Student: An arginine flanked by two isoleucines stands out on one strand of our target, a DUF424 family protein from Thermofilum sp. The binder is an antibody Fv.

Target: MPVARSMQREGAMCYVKVHKVGNDTVVALCDAELLGQEILIGDRLKIRISREFYSGELIPLSSLWEYVEKATVINAFGNAVVEELARRIAAVRHAAVNLGGVLHVQLLLR

Starting design: VH: QVQLVQSGAEVVKPGASVKVSCKASGYNIAIASTHWVRQAPGQGLEWIGSIDLIFELINYAQKFQGRATLTVDTSISTAYMELSRLRSDDTAVYYCTRSLGFQRFGLDVWGKGTTVTVSS VL: DIVMTQTPLSLSVTPGQPASISCKSSQSLLDSNGNTLLSWYLQKPGQSPQSLIYKVSNRYSGVPDRFSGSGSGTDFTLKISRVEAEDVGVYYCGQNLLLQVTFGSGTKVEIK

A model of the two together, with the target as the first chain:
């Protein structure tokens, strides 16, 4: 795509989906443009950013903190959501991995 | 609290199929990849394959490609491994195990195993 | 496939003495993020495997600090600083590079 990927931070959007199982609250976050996309890792491995896991409510990026506050697990896919999480959760910078140019993190909080 | 509960022992005839279940308890099965490993009597550990729903990946060891089928039913938090065209050297204990985070951790929680005996 | 070679195949240890197990891989286990994807497992007699160490040197919760892992590239070592009776069993190294898993053949640890 020829258009700049991060033209504006204001109004940036992400998907959030909450998965509750027993006492676990998994907050799944995904940059809005990444949902359902395939990512090639190296030459051989294709992964897909699962709609079933990440497709939930579309929210402003800054609103993710309302969901994270209640989470026992955070799973975030995308440079914008991971960077936003890193602003307040120092562990994010150590736990994040680069998957084909896109950051992904999973944190078990409690 | 986190545990993997496997289905009971199976005795099957050569040429048949077996389907082993693995129920995840205490965590959301979708946040982890589920792996299957077997151990023949007196032998070491042999990886069969894995299934990961976050990344929509199913991988098999070459030896099991075409004979093993891995699935997950998230509604009942249960993973399955089906092995077809069984022969006597498929007699083994079959374990399910999980890995959290894409390639961040090894296999951290193991089921107790399901004994499959292939006998004529 | 990445071949994992363990030595020794068996080891008899006097209680309270150290033990050392070697694991060699047929190729580097370093991934593109700088992680080395080597783990250690213990299978006690009659039990399922249990996880000891991931990414060469990180102990899982509840694993005693007498277990330590080290190594890089293709050469890895598990050390038990003081072997106890409960440490008896078969130790396996395993790799999970590129979502393919292979295990070493195992090292049986016994008490003399």
């Amino acid at each position: 795509m020829p258009v700049a990927r991060s033209m504006q931070r204001e109004g940036a959007m992400c998907y959030v989906k909450v998965h509750k199982v027993g006492n676990d609250t998994v907050v799944a976050l995904c940059d809005a443009e990444l949902l359902g996309q395939e990512i090639l890792i190296g030459d051989r491995l294709k992964i897909r950013i699962s709609r079933e896991f990440y497709s939930g409510e579309l929210i402003p990026l800054s609103s993710l903190w309302e969901y994270v506050e209640k989470a026992t697990v955070i799973n975030a896919f995308g440079n914008a959501v991971v960077e936003e999480l890193a602003r307040r959760i120092a562990a994010v910078r150590h736990a994040a991995v680069n998957l084909g140019g896109v950051l992904h993190v999973q944190l078990l909080l409690r | 609290q986190v545990q993997l509960v496997q289905s009971g022992a199976e005795v099957v005839k050569p040429g048949a199929s077996v389907k082993v279940s693995c129920k995840a308890s205490g965590y959301n099965i979708a946040i982890a990849s589920t792996h299957w490993v077997r151990q023949a009597p007196g032998q070491g550990l042999e990886w069969i394959g894995s299934i990961d729903l976050i990344f929509e990946l199913i991988n098999y060891a070459q030896k099991f490609q075409g004979r093993a089928t891995l699935t997950v039913d998230t509604s009942i938090s249960t993973a399955y491994m089906e092995l077809s065209r069984l022969r006597s050297d498929d007699t083994a204990v079959y374990y399910c195990t999980r890995s959290l985070g894409f390639q961040r951790f090894g296999l951290d929680v193991w089921g107790k195993g399901t004994t499959v005996t292939v006998s004529s | 496939d990445i071949v994992m070679t363990q030595t020794p195949l068996s080891l008899s240890v006097t209680p309270g003495q150290p033990a050392s197990i070697s694991c060699k891989s047929s190729q580097s286990l370093l991934d593109s993020n700088g992680n080395t994807l080597l783990s250690w497992y213990l299978q006690k007699p009659g039990q399922s495997p249990q996880s000891l160490i991931y990414k060469v040197s990180n102990r899982y919760s509840g694993v005693p600090d007498r277990f330590s892992g080290s190594g890089s590239g293709t050469d890895f070592t598990l050390k038990i600083s003081r072997v106890e009776a409960e440490d008896v069993g078969v130790y396996y190294c395993g790799q999970n590079l590129l979502l393919q898993v292979t295990f070493g053949s195992g090292t049986k640890v016994e008490i003399k």

How do they meet?

Tutor: All structures and outcomes here come from computational prediction, not measurement. Numbering is sequential along each chain; binder residues are marked VH or VL, and the rest are the target's. That arginine, R48, forms a salt bridge with VH E56, while VH F55 and VH I54 make backbone hydrogen bonds with R48 and S50.

Student: VH F102 rests against I41, L45, I47 and L99. What is expected from F to L at position 102?

Tutor: Binding is likely impaired relative to the parent, meaning the best design so far. Leucine reaches only L99, so it seems too small for this hydrophobic patch.

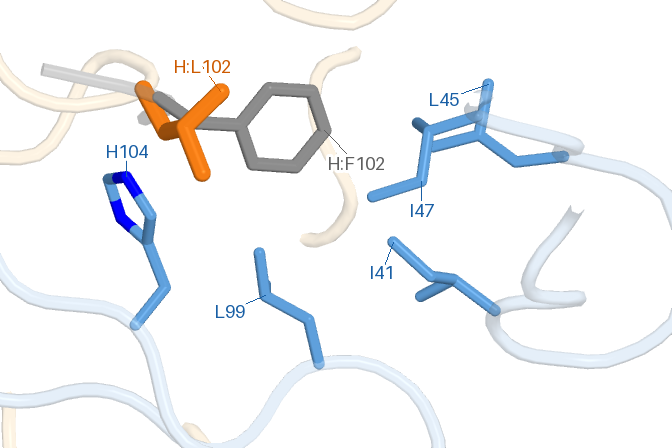
VH F to L at position 102, with the old side chain gray, the new one orange, and target I41, L45, I47 and L99 blue. Dashes in these pictures mark polar contacts in a single prediction; the description keeps to bonds found in a majority of the models.

Student: VL N33 touches V97 and N98 and hydrogen-bonds to the N98 backbone. Is N to I at position 33 favourable?

Tutor: No, it is predicted to be unfavourable. Isoleucine keeps both neighbours, but its side chain cannot hydrogen-bond. That bond disappears, as does the one between VH I54 and S50, and either loss may contribute.

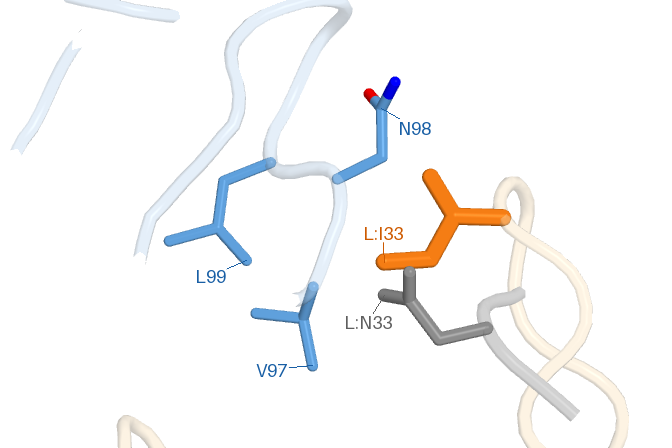
VL N to I at position 33, near target V97, N98 and L99.

Student: VL V101 has no stable contact with the target. Would V to T at position 101 keep, gain or lose binding?

Tutor: It is likely to gain, and this variant becomes the parent. Threonine makes no stable contact either, so the contacts do not explain why.

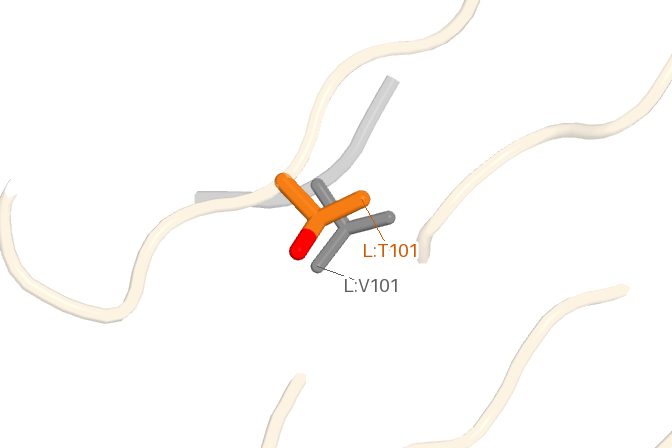
VL V to T at position 101, with no target residue close enough to draw.

Student: In this parent, VH F102 touches I41 and L99. What is the expected outcome of F to W at position 102?

Tutor: Probably improved binding, and the edit is carried forward. Tryptophan adds L45 and V97. Together with the leucine result, this suggests that the patch rewards a broad aromatic surface.

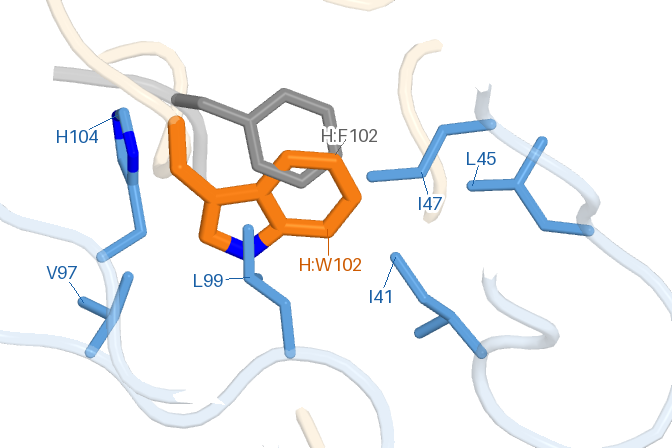
VH F to W at position 102, near target I41, L45, V97 and L99.

Student: Besides bonding to R48, VH F55 sits among I47, F77, L99 and H104. How would F to M at position 55 change engagement?

Tutor: It greatly weakens predicted engagement. Methionine retains I47 and F77 but loses L99, H104 and the backbone bond. The rigid ring probably both fills this pocket and steadies the loop.

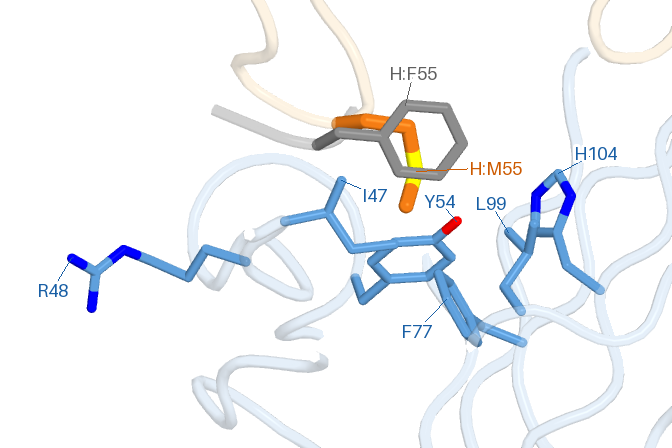
VH F to M at position 55, near target I47, R48, F77, L99 and H104.

Student: VH E56 lies against S50 and its salt-bridge partner R48. How does E to G at position 56 compare with the parent?

Tutor: Binding is likely much impaired. Glycine only grazes those residues, and both the salt bridge and the VH I54 bond to S50 vanish. Lost charge pairing and a looser backbone are plausible causes.

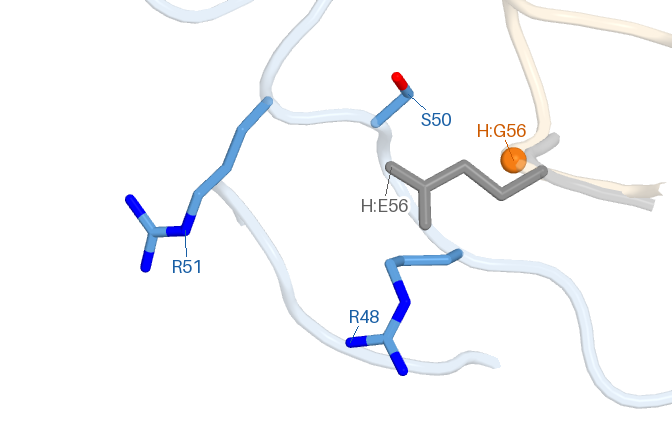
VH E to G at position 56, near target R48, S50 and R51.

Student: VH G26 just brushes D24. Is G to V at position 26 favourable?

Tutor: No, the prediction is unfavourable. Valine finds no lasting contact. With so little contact to lose, the cost may lie in loop shape, since glycine allows backbone angles that valine resists.

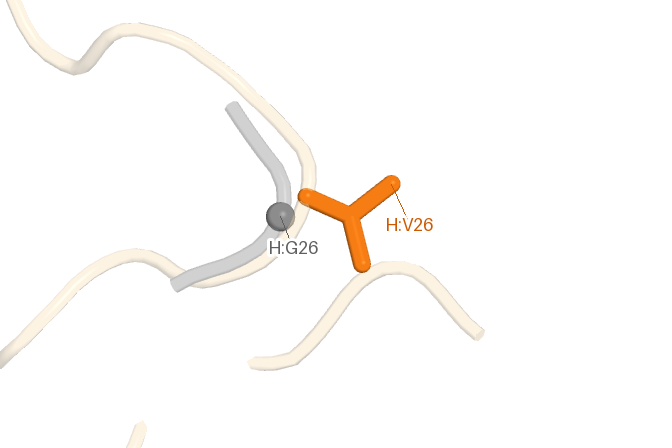
VH G to V at position 26, with no target residue close enough to draw.

Student: VH I31 meets V26, F53 and V73, and its backbone bonds to Q106. Would I to G at position 31 keep, gain or lose binding?

Tutor: It is likely to lose a great deal. Glycine only skims F53 and Q106, and VH N28 loses V26. Removing the branched side chain probably leaves this hydrophobic surface uncovered.

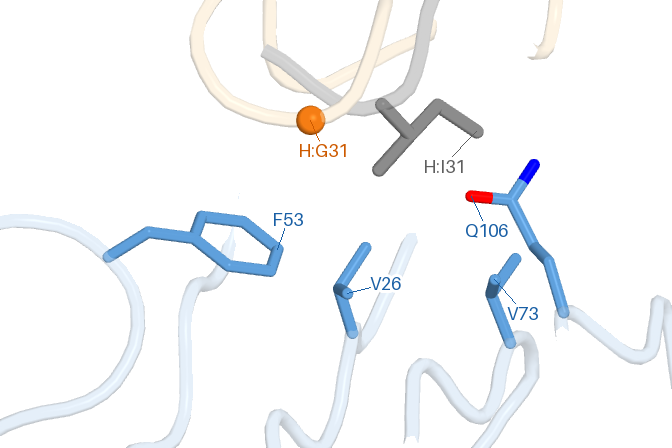
VH I to G at position 31, near target V26, F53, V73 and Q106.

Student: VH L53 bonds to S50 through its backbone. What should we expect from L to Q at position 53?

Tutor: Probably unchanged binding, so the parent stays. Glutamine lacks that bond and lightly touches S50 and E52, suggesting that neither the leucine nor its bond is essential.

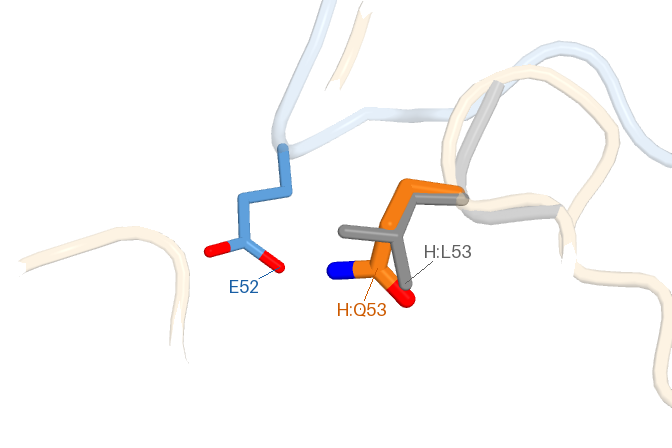
VH L to Q at position 53, near target E52.

Student: Return to VL N33, with its V97 and N98 contacts and hydrogen bond. How would N to H at position 33 change engagement?

Tutor: It sharply weakens modelled engagement, although histidine keeps all of those. Elsewhere, VH N28 loses V26, VH A30 loses F53 and VH L53 loses its S50 bond, while VH R104 gains a bond to A95. The bulkier ring may shift how the Fv sits.

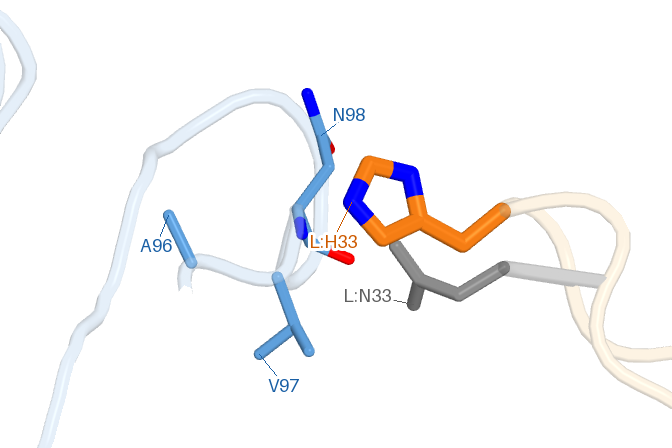
VL N to H at position 33, near target A96, V97 and N98.

Student: And how does N to D at position 33, replacing the same VL asparagine, compare with the parent?

Tutor: Binding is likely much impaired. Aspartate preserves the local contacts and bond, and VH R104 gains bonds to the H94 and A95 backbones, so contacts do not explain it. Partly burying a negative charge may be costly.

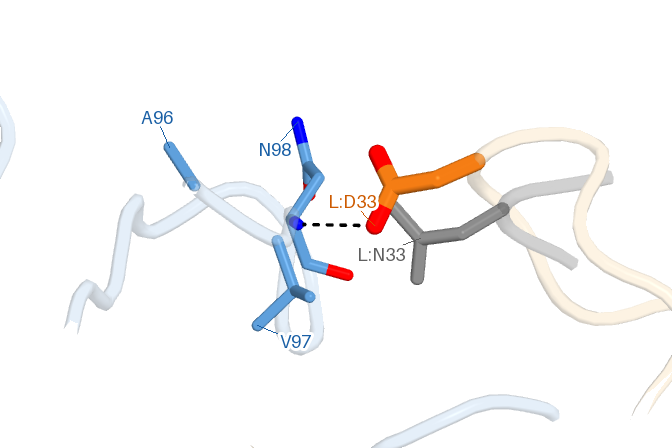
VL N to D at position 33, near target A96, V97 and N98.

Student: VH N28 leans on V21 and V26. Is N to F at position 28 favourable?

Tutor: Yes, it is predicted to be favourable, and this becomes the parent. Phenylalanine keeps both valines and adds H19 and F53, probably suiting this largely nonpolar surface better than an amide does. VH Q103 also gains Q106, while VH F55 loses H104 and VH W102 loses L45.

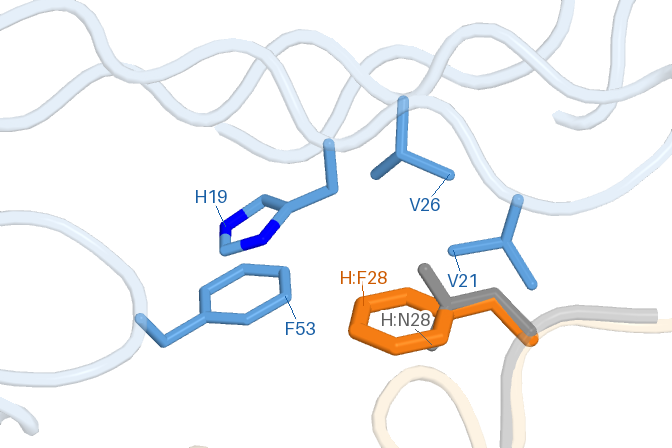
VH N to F at position 28, near target H19, V21, V26 and F53.

Student: VH L57 touches L45. Would L to R at position 57 keep, gain or lose binding?

Tutor: It is likely to keep it, and the edit is not adopted. Arginine contacts L45 and I47, its long hydrocarbon stem perhaps standing in for leucine.

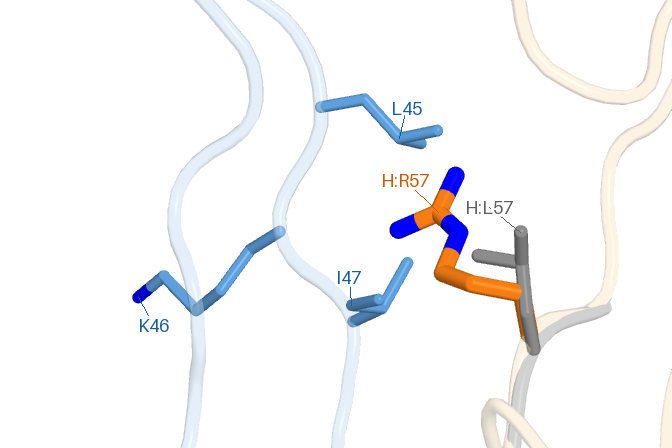
VH L to R at position 57, near target L45, K46 and I47.

Student: VL L98 also touches L45. What is the expected outcome of L to Y at position 98?

Tutor: Probably unchanged binding, so leucine stays. Tyrosine trades L45 for I41 and R44, apparently an even exchange.

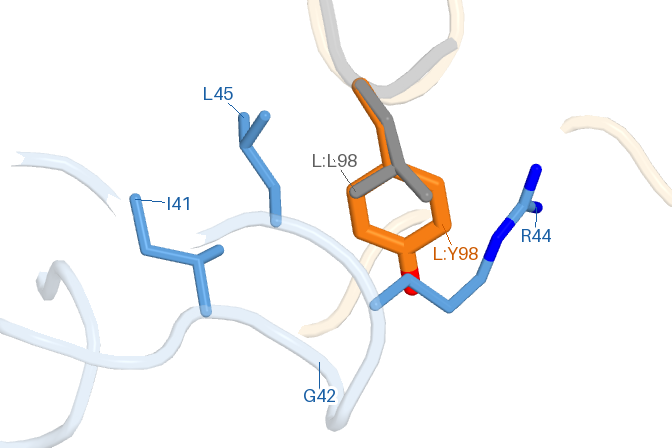
VL L to Y at position 98, near target I41, R44 and L45.

Student: VH F28 covers H19, V21, V26 and F53. How would F to S at position 28 change engagement?

Tutor: It weakens predicted engagement. Serine holds only V21, supporting the idea that this surface prefers a large nonpolar partner to a small polar one.

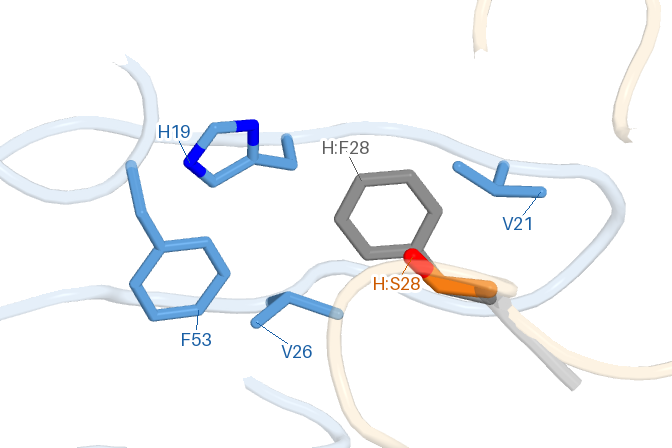
VH F to S at position 28, near target H19, V21, V26 and F53.

Student: Back at VL L98, beside L45, how does L to I at position 98 compare with the parent?

Tutor: Binding is likely comparable, and the parent stands. Isoleucine has no stable target contact, but VH W102 picks up L45 and I47 and VH F55 regains H104, which may compensate.

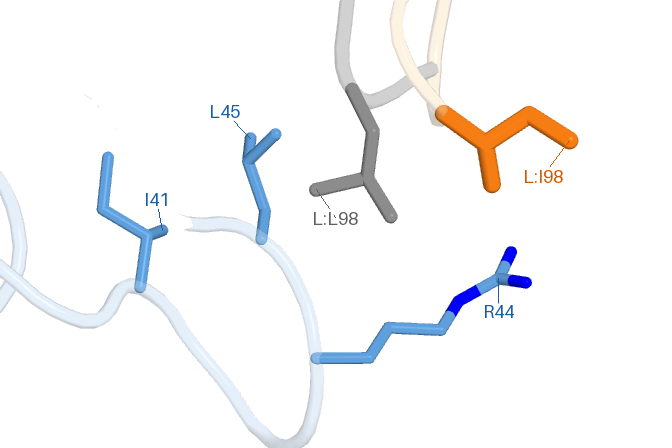
VL L to I at position 98, near target I41, R44 and L45.

Student: VH I54 contacts F53 and Y54 and pairs with the S50 backbone. Is I to M at position 54 favourable?

Tutor: It is predicted to be neutral and is not carried forward. Methionine keeps F53 and the backbone bond but loses Y54, so the backbone pairing may matter more than the exact side-chain shape.

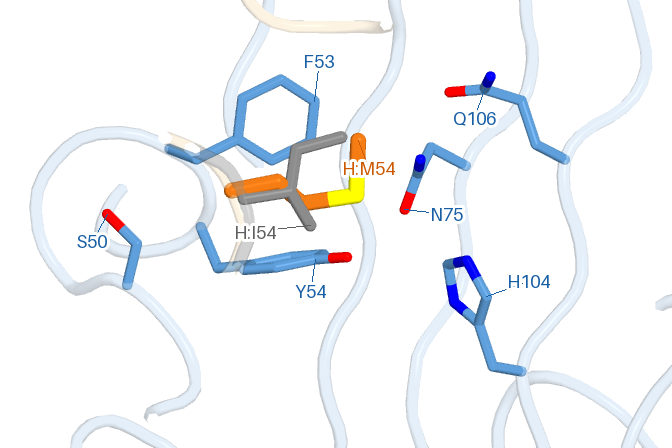
VH I to M at position 54, near target S50, F53 and Y54.

Student: Which design is best overall?

Tutor: The one combining V to T at position 101 in VL with F to W at position 102 and N to F at position 28 in VH. Its predicted binding is far better than the starting design's, and its interface is modelled with confidence.

Final design: VH: QVQLVQSGAEVVKPGASVKVSCKASGYFIAIASTHWVRQAPGQGLEWIGSIDLIFELINYAQKFQGRATLTVDTSISTAYMELSRLRSDDTAVYYCTRSLGWQRFGLDVWGKGTTVTVSS VL: DIVMTQTPLSLSVTPGQPASISCKSSQSLLDSNGNTLLSWYLQKPGQSPQSLIYKVSNRYSGVPDRFSGSGSGTDFTLKISRVEAEDVGVYYCGQNLLLQTTFGSGTKVEIK

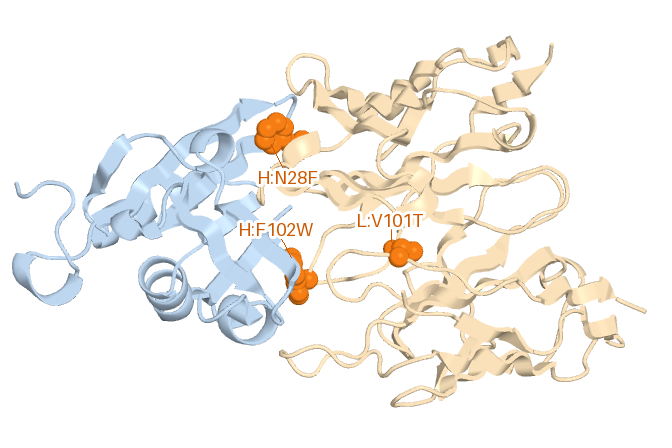
The final complex, with the target pale blue, the binder pale orange and side chains that differ from the start as orange spheres.

Student: What does this target want from a binder?

Tutor: The predictions favour large aromatics on its hydrophobic patches: VH F28 over V21 and V26, VH F55 against I47 and F77, and VH W102 across I41, V97 and L99. They also favour a branched hydrophobe at VH 31, glutamate at VH 56 facing R48, and backbone pairing with R48 and S50. At VL 33, the small neutral asparagine beats isoleucine, histidine and aspartate, even when the hydrogen bond survives. Glycine at VH 26 and threonine at VL 101 are each preferred to valine despite little or no contact.

VH 53, 54 and 57 and VL 98 tolerate the replacements tried, without predicted gain. The edits to avoid are those that shrink the hydrophobic anchors, remove the salt bridge or replace VL N33.